Client: My target is an oxidoreductase FAD/NAD(P)-binding domain-containing protein from Bdelloidea: MLVFWARILCSYSACSVRASNVKFHPPEDTKVPIVMIAAGTGIAPFRGFIQERAAQFVCGRDIGRTILYYGCRTNEDFLYSDELDKWSKLAAVEVKSIFSREKNDDKKYVQDLLWKDRNEIAKLYSNGARFYTCGSANKLGTSVKTCFIKIIAEIKQCNEVEAGKILEEISLDRYSVDVFT

The starting design is a 73-residue minibinder: PPDEESFIARSPAFDHVAGRWHFTSDGRARVIVVGVRDGEAAERIEIEADLDAAEARALLLRLFDEVVRRPPQ

Co-folded model of the target and the binder:
């Protein structure tokens, strides 16, 4: 049931945001690192990605790093937290979460974690990692894209126009987006 | 030299043992070893420390060998 709803939700988002066919599924080679970026209900397809990798790992297959960046309001809004904790204890996933707080005027979102981890993200990219974003188009999609442009500009020591062109090239085969409005 | 490594092996006590080290965003080395039995983490060792790549690899191999060699229960 949850996998079915996740596919439906992500399919709608993909159709409404991108015109081209996108490869929104985990790599066939389980040793390829993956970085999944989600907010709110956008975590749903990544539960499936992680579950599949955890099953492969339990059967004795080597898996690459599998990293989830997840943003939600509070720990009470953290979807699938029990399953993710189990898979994290197996070392089948690394979960990096951030909770936005209502009492503090400083809002904290998943792109802030990406910026903090920018050097590790660059290393993951150099090691062949594939990147995925799932969530709102006008909030998460834009914010993550902006953050990746800043990371590329810093790492490559180039301006944001040049970084944007690099991100477009990365998005052909290394970055998949499934966003909804 | 590589800035991350992973190993996997069968063992007498576990269905298999998996080990990995890598650098975190803070520049520290993370070393983790897991013994998997019946779909669960029957053994889990995780260390994060200020180690260089050679030290992290050496620690990983030492811990990995210890867990792989564990006798059956």
């Amino acid at each position: 049931m949850l996998v079915f709803w996740a596919r439906i939700l992500c399919s709608y988002s993909a159709c409404s945001v991108r015109a081209s066919n996108v490869k929104f599924h985990p790599p066939e080679d389980t040793k390829v690192p993956i970085v999944m970026i989600a907010a709110g209900t956008g975590i749903a397809p990544f539960r499936g990605f992680i579950q599949e990798r955890a099953a492969q790992f339990v059967c004795g297959r080597d898996i690459g790093r599998t990293i989830l960046y997840y943003g939600c309001r509070t720990n009470e809004d953290f979807l699938y937290s029990d399953e993710l904790d189990k898979w994290s204890k197996l070392a089948a996933v690394e979960v990096k979460s951030i909770f936005s707080r209502e009492k503090n005027d400083d809002k904290k979102y998943v792109q802030d974690l990406l910026w903090k981890d920018r050097n590790e993200i660059a290393k993951l990219y150099s090691n062949g990692a594939r990147f995925y974003t799932c969530g709102s188009a006008n909030k998460l999609g834009t914010s993550v894209k902006t953050c990746f442009i800043k990371i590329i500009a810093e790492i490559k020591q180039c301006n944001e126009v040049e970084a944007g062109k690099i991100l477009e090239e990365i998005s052909l085969d290394r970055y998949s987006v499934d966003v909804f409005t | 030299p590589p800035d991350e490594e992973s190993f996997i092996a069968r063992s007498p006590a576990f269905d298999h043992v998996a080990g990995r080290w890598h650098f975190t965003s803070d520049g520290r080395a993370r070393v983790i070893v897991v013994g998997v039995r019946d779909g669960e983490a029957a053994e889990r060792i995780e260390i994060e420390a200020d180690l260089d790549a050679a030290e992290a690899r050496a620690l990983l191999l030492r811990l990995f060998d210890e867990v792989v060699r564990r006798p059956p229960q």

How does it sit?

Consultant: Its sheet lies against the target, with binder A18, V34, V36 and A41 covering the target's hydrophobic F57 and L90. Nearby, binder R20, H22 and R30 make polar contacts with target I63, R65 and E94, respectively. All structures and outcomes here come from computed predictions and their comparison, not from measurement.

Client: The first candidate has D to L at position 3, T to V at 24, R to Q at 30 and V to M at 34. Is it stickier?

Consultant: No, it is predicted to be far less sticky, with no reliable placement. Glutamine cannot keep binder R30's salt bridge to target E94, and methionine may crowd target L90, but no substitution can be blamed individually.

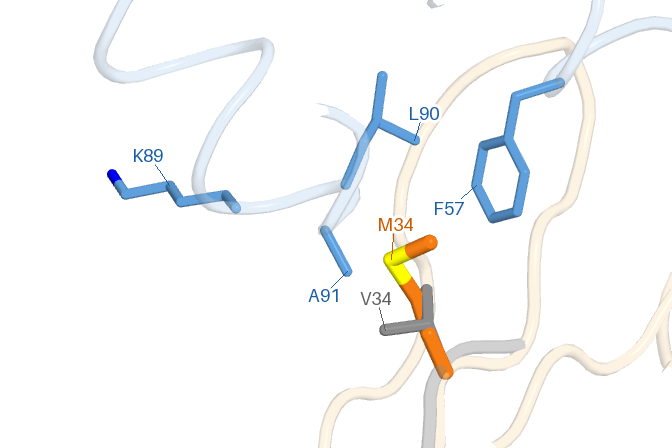
V to M at position 34, overlaid on the parent's pose, with the old side chain gray, the new orange, and target F57, K89, L90 and A91 blue. Here and below, any dashes link polar atoms that lie close in one sampled model; the text counts only contacts that most of the models share.

Client: What's the binding verdict on S to R at position 6?

Consultant: Favorable: stronger predicted binding. Serine only grazes target D62, whereas arginine forms a salt bridge with it and hydrogen-bonds to the target's I63 backbone. Its reach and positive charge probably suit this loop. Binder R20 meanwhile shifts from target I63 and R65 to E94. This becomes the parent, the design that substitutions build on.

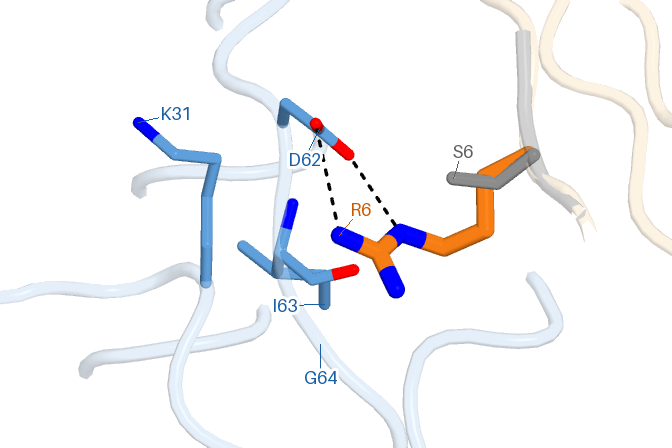
S to R at position 6, beside target D62, I63 and G64.

Client: Does E to R at position 66 outperform the parent?

Consultant: No, they are predicted to perform alike. Neither side chain at this helix position steadily touches the target, so the parent stays.

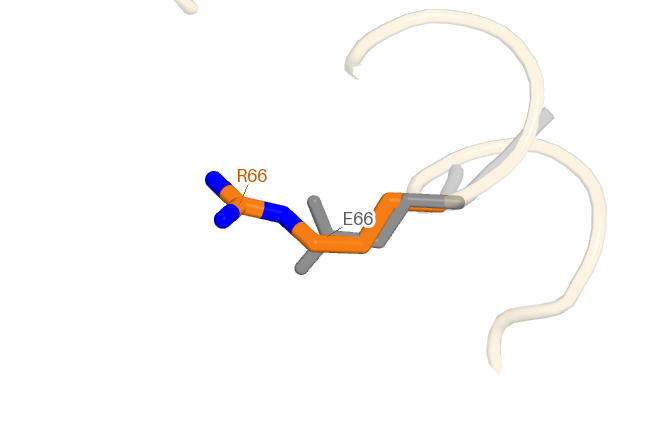
E to R at position 66, with no target residue nearby.

Client: Suppose I introduce H to Y at position 22 and D to G at 38. What happens to binding?

Consultant: Predicted binding increases. Tyrosine keeps histidine's contact with target R65 and adds a hydrogen bond to E94, while binder R20 returns from E94 to the I63 backbone. Loop position 38 has no lasting contact either way. The hydroxyl-bearing ring is a plausible explanation, though its effect isn't isolated. Both substitutions carry forward.

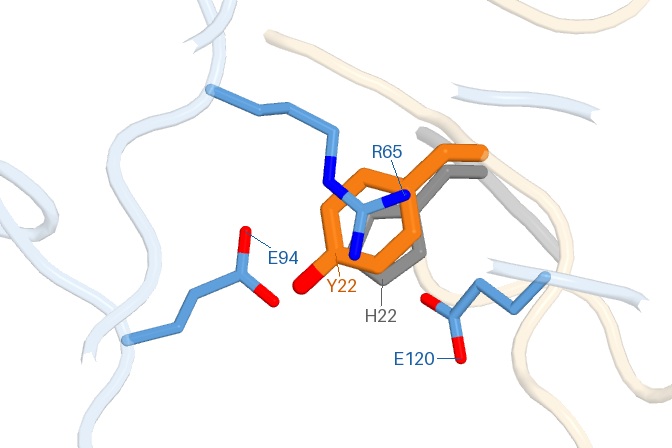
H to Y at position 22, beside target R65, E94 and E120.

Client: Does A to K at position 18 make the binder stickier?

Consultant: No, it is expected to be much less sticky, and no convincing complex emerges. The parent's small alanine rests against target F57, where a long, charged lysine probably cannot fit. Alanine stays.

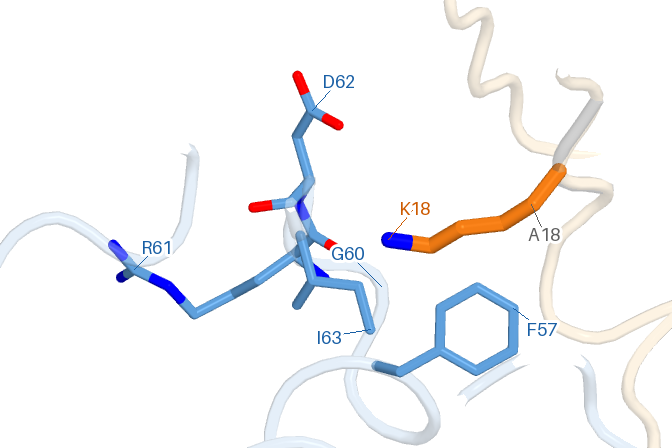
A to K at position 18, overlaid on the parent's pose near target F57, G60 and I63.

Client: What's the verdict on A to R at position 49 with E to R at 66?

Consultant: Unfavorable: far weaker predicted binding, without a dependable pose. Neither position steadily contacts the target in the parent, and the substitution at 66 is neutral alone, so the contacts don't explain this. The pair is dropped.

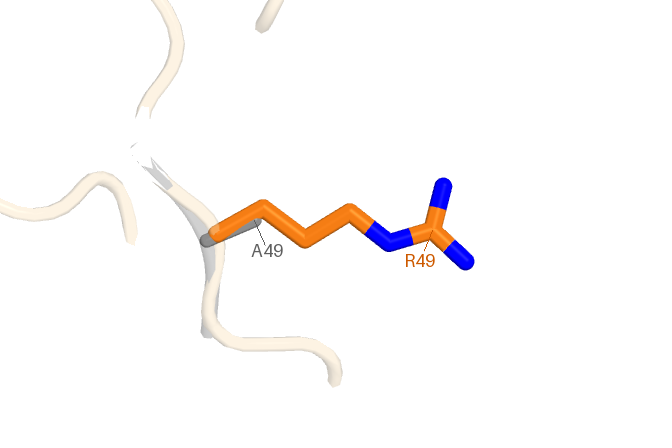
A to R at position 49, overlaid on the parent's pose, with no target residue nearby.

Client: Does a candidate with E to H at position 4, I to Y at 8, T to N at 24 and I to V at 32 outperform the parent?

Consultant: No, it is predicted to underperform badly, and its placement is uncertain. In the parent, E4 hydrogen-bonds to target N127 and I8 lies against target G60, while T24 and I32 make only glancing contact. Losing that bond or crowding the target loop could matter, but the effects can't be separated. None is kept.

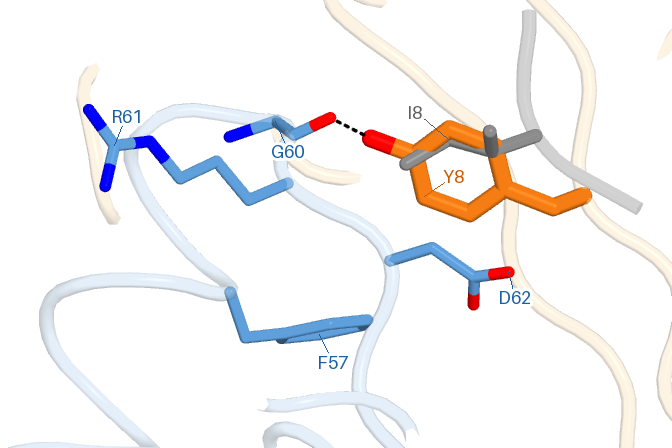
I to Y at position 8, beside target F57, G60, R61 and D62.

Client: What happens to binding with A to P at position 53?

Consultant: Predicted binding stays put. Neither residue at this helix position engages the target. Elsewhere, binder D3 gains contact with target K123 and binder R6 loses its packing against I63. The parent is unchanged.

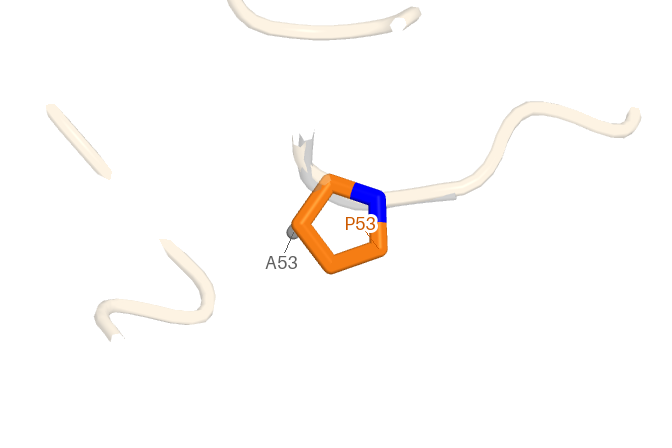
A to P at position 53, with no target residue nearby.

Client: Does F to L at position 64 make it stickier?

Consultant: No, it is modelled as about equally sticky. This helix position is off the interface with either residue. Binder D3 and R6 pick up target N127 and G64, respectively, while binder I8 leaves G60, apparently to no net effect. The parent stays.

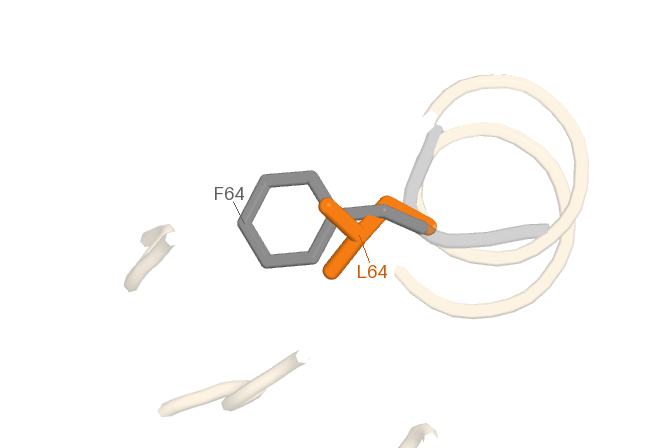
F to L at position 64, with no target residue nearby.

Client: What's the verdict on combining A to R at position 49, A to P at 53, A to E at 54 and F to L at 64?

Consultant: Favorable: stronger computed binding, making this the parent. None of these positions holds the target before or after, and binder I8 loses touch with target G60, so the contacts offer no explanation. An effect on the binder's own fold is conceivable. Evidently R49 is tolerated in this company.

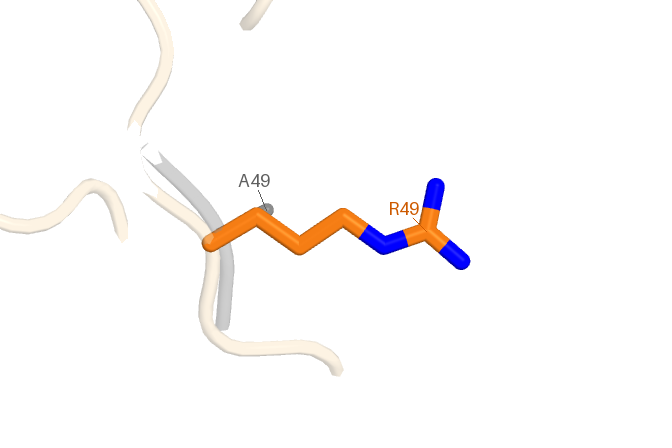
A to R at position 49, with no target residue nearby.

Client: Does A to G at position 41 outperform that parent?

Consultant: No, it is predicted to underperform. Alanine's methyl group sits against target L90, which glycine hardly reaches, and glycine may also loosen the strand. A new hydrogen bond from binder R44 to the target's S88 backbone seems not to compensate. Alanine stays.

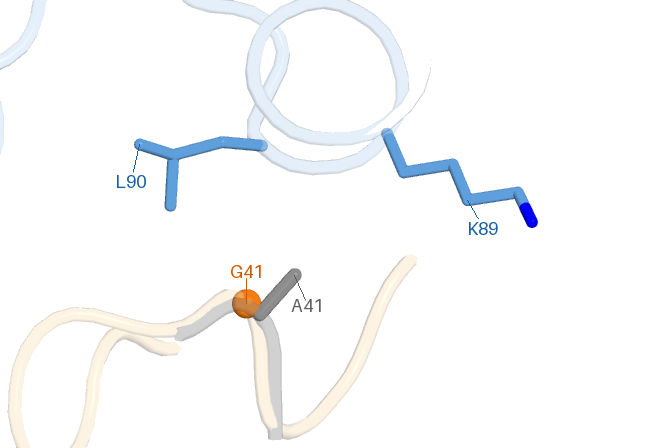
A to G at position 41, beside target K89 and L90.

Client: Suppose I introduce R to N at position 20 and Y to N at 22. What happens?

Consultant: Predicted binding decreases sharply. Binder N20 loses arginine's hydrogen bond to the target's I63 backbone, and N22 still touches target R65 but gives up E94. Asparagine is probably too short for these links. Binder S25 also loses its bond to target E120. Neither substitution is kept.

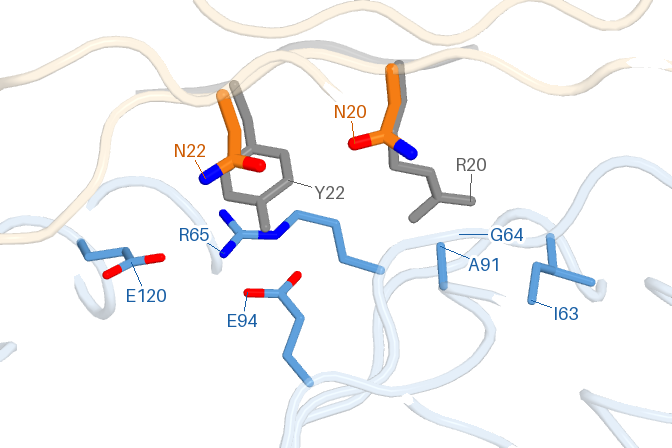
R to N at position 20 and Y to N at 22, beside target I63, R65 and E94.

Client: Is it stickier with R to F at position 6, R to Y at 20, V to M at 34 and V to F at 36?

Consultant: No, it is predicted to be far less sticky, with no trustworthy pose. Both arginines that bond to the target's D62 and I63 loop are gone, and bulkier residues replace the valines against target L90 and F57. Either change could hurt. The parent stays.

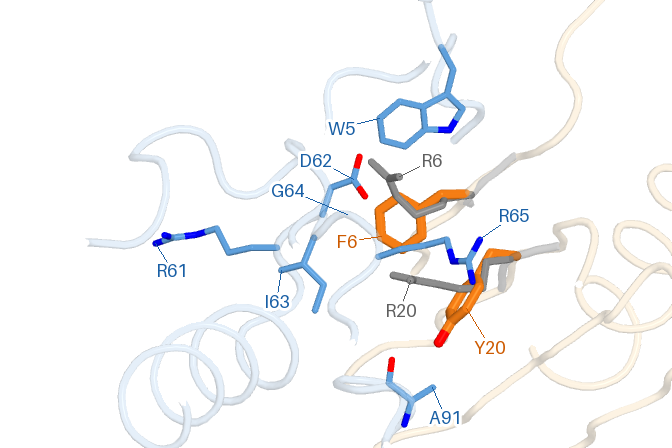
R to F at position 6 and R to Y at 20, overlaid on the parent's pose near target D62, I63 and R65.

Client: What's the verdict on I to L at position 32?

Consultant: Indifferent: no real change in predicted binding. Leucine settles against target A91, which isoleucine only brushes, but that small hydrophobic contact seems to add little. Isoleucine stays.

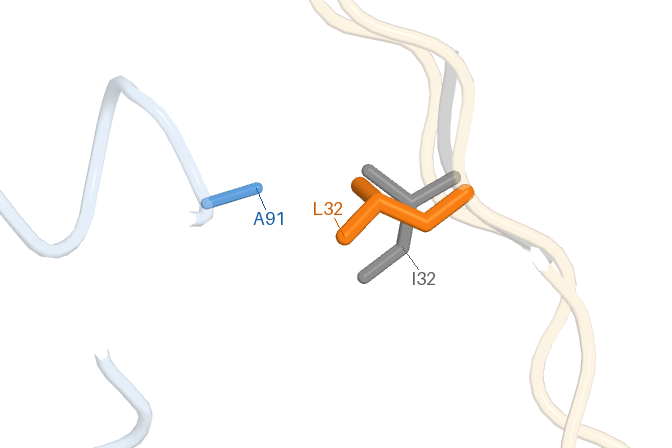
I to L at position 32, beside target A91.

Client: Does R to K at position 6 with R to M at 20 outperform the parent?

Consultant: No, it is expected to underperform by a wide margin. Lysine keeps the hydrogen bond to target I63 but, despite its charge, loses the D62 salt bridge. Methionine touches target A91 but cannot donate R20's hydrogen bond to the I63 backbone. Both losses may contribute, and the pair is dropped.

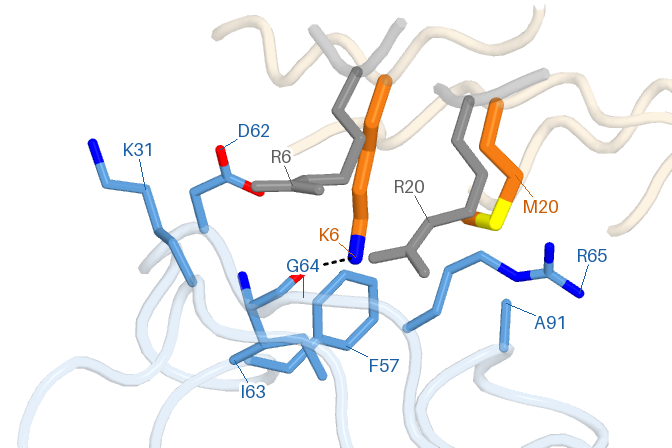
R to K at position 6 and R to M at 20, beside target D62, I63 and A91.

Client: What happens with R to W at position 20 alone?

Consultant: Predicted binding decreases steeply. Tryptophan leans on target R65 but loses the bond to the I63 backbone. This suggests that added bulk cannot replace arginine's flexible reach and hydrogen bonding. Arginine stays.

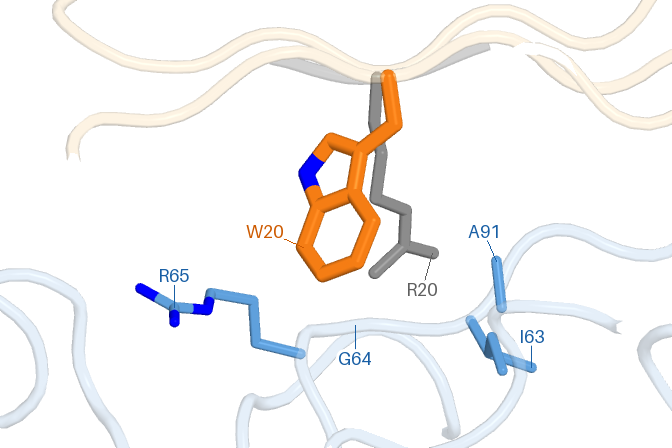
R to W at position 20, beside target I63, G64, R65 and A91.

Client: Which design comes out best?

Consultant: The one combining S to R at position 6, H to Y at 22, D to G at 38, A to R at 49, A to P at 53, A to E at 54 and F to L at 64. It has a confidently modelled interface and far better predicted binding than the start: PPDEERFIARSPAFDHVAGRWYFTSDGRARVIVVGVRGGEAAERIEIERDLDPEEARALLLRLLDEVVRRPPQ

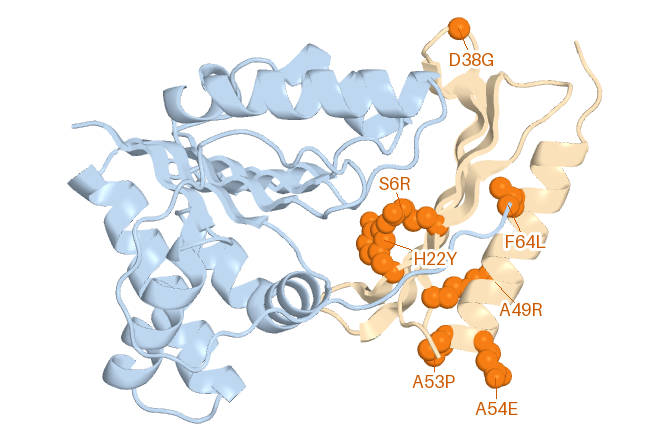
The final complex, with the target pale blue, the binder pale orange and substituted side chains as orange spheres.

Client: So what does this target want?

Consultant: The predictions favor arginines at binder positions 6 and 20, both bonding to the target's I63 backbone, with R6 also pairing with D62. They favor a design with tyrosine at 22, spanning target R65 and E94, and compact hydrophobic residues at 18, 34, 36 and 41 over target F57 and L90. Around these, binder D3, E4, H16, S25 and R44 supply further polar contacts.

They argue against replacing R20, putting lysine at 18 or trimming 41 to glycine. Larger residues at 34 and 36 are suspect, though seen only alongside other substitutions. Positions away from the interface can matter too, and are best judged in combination.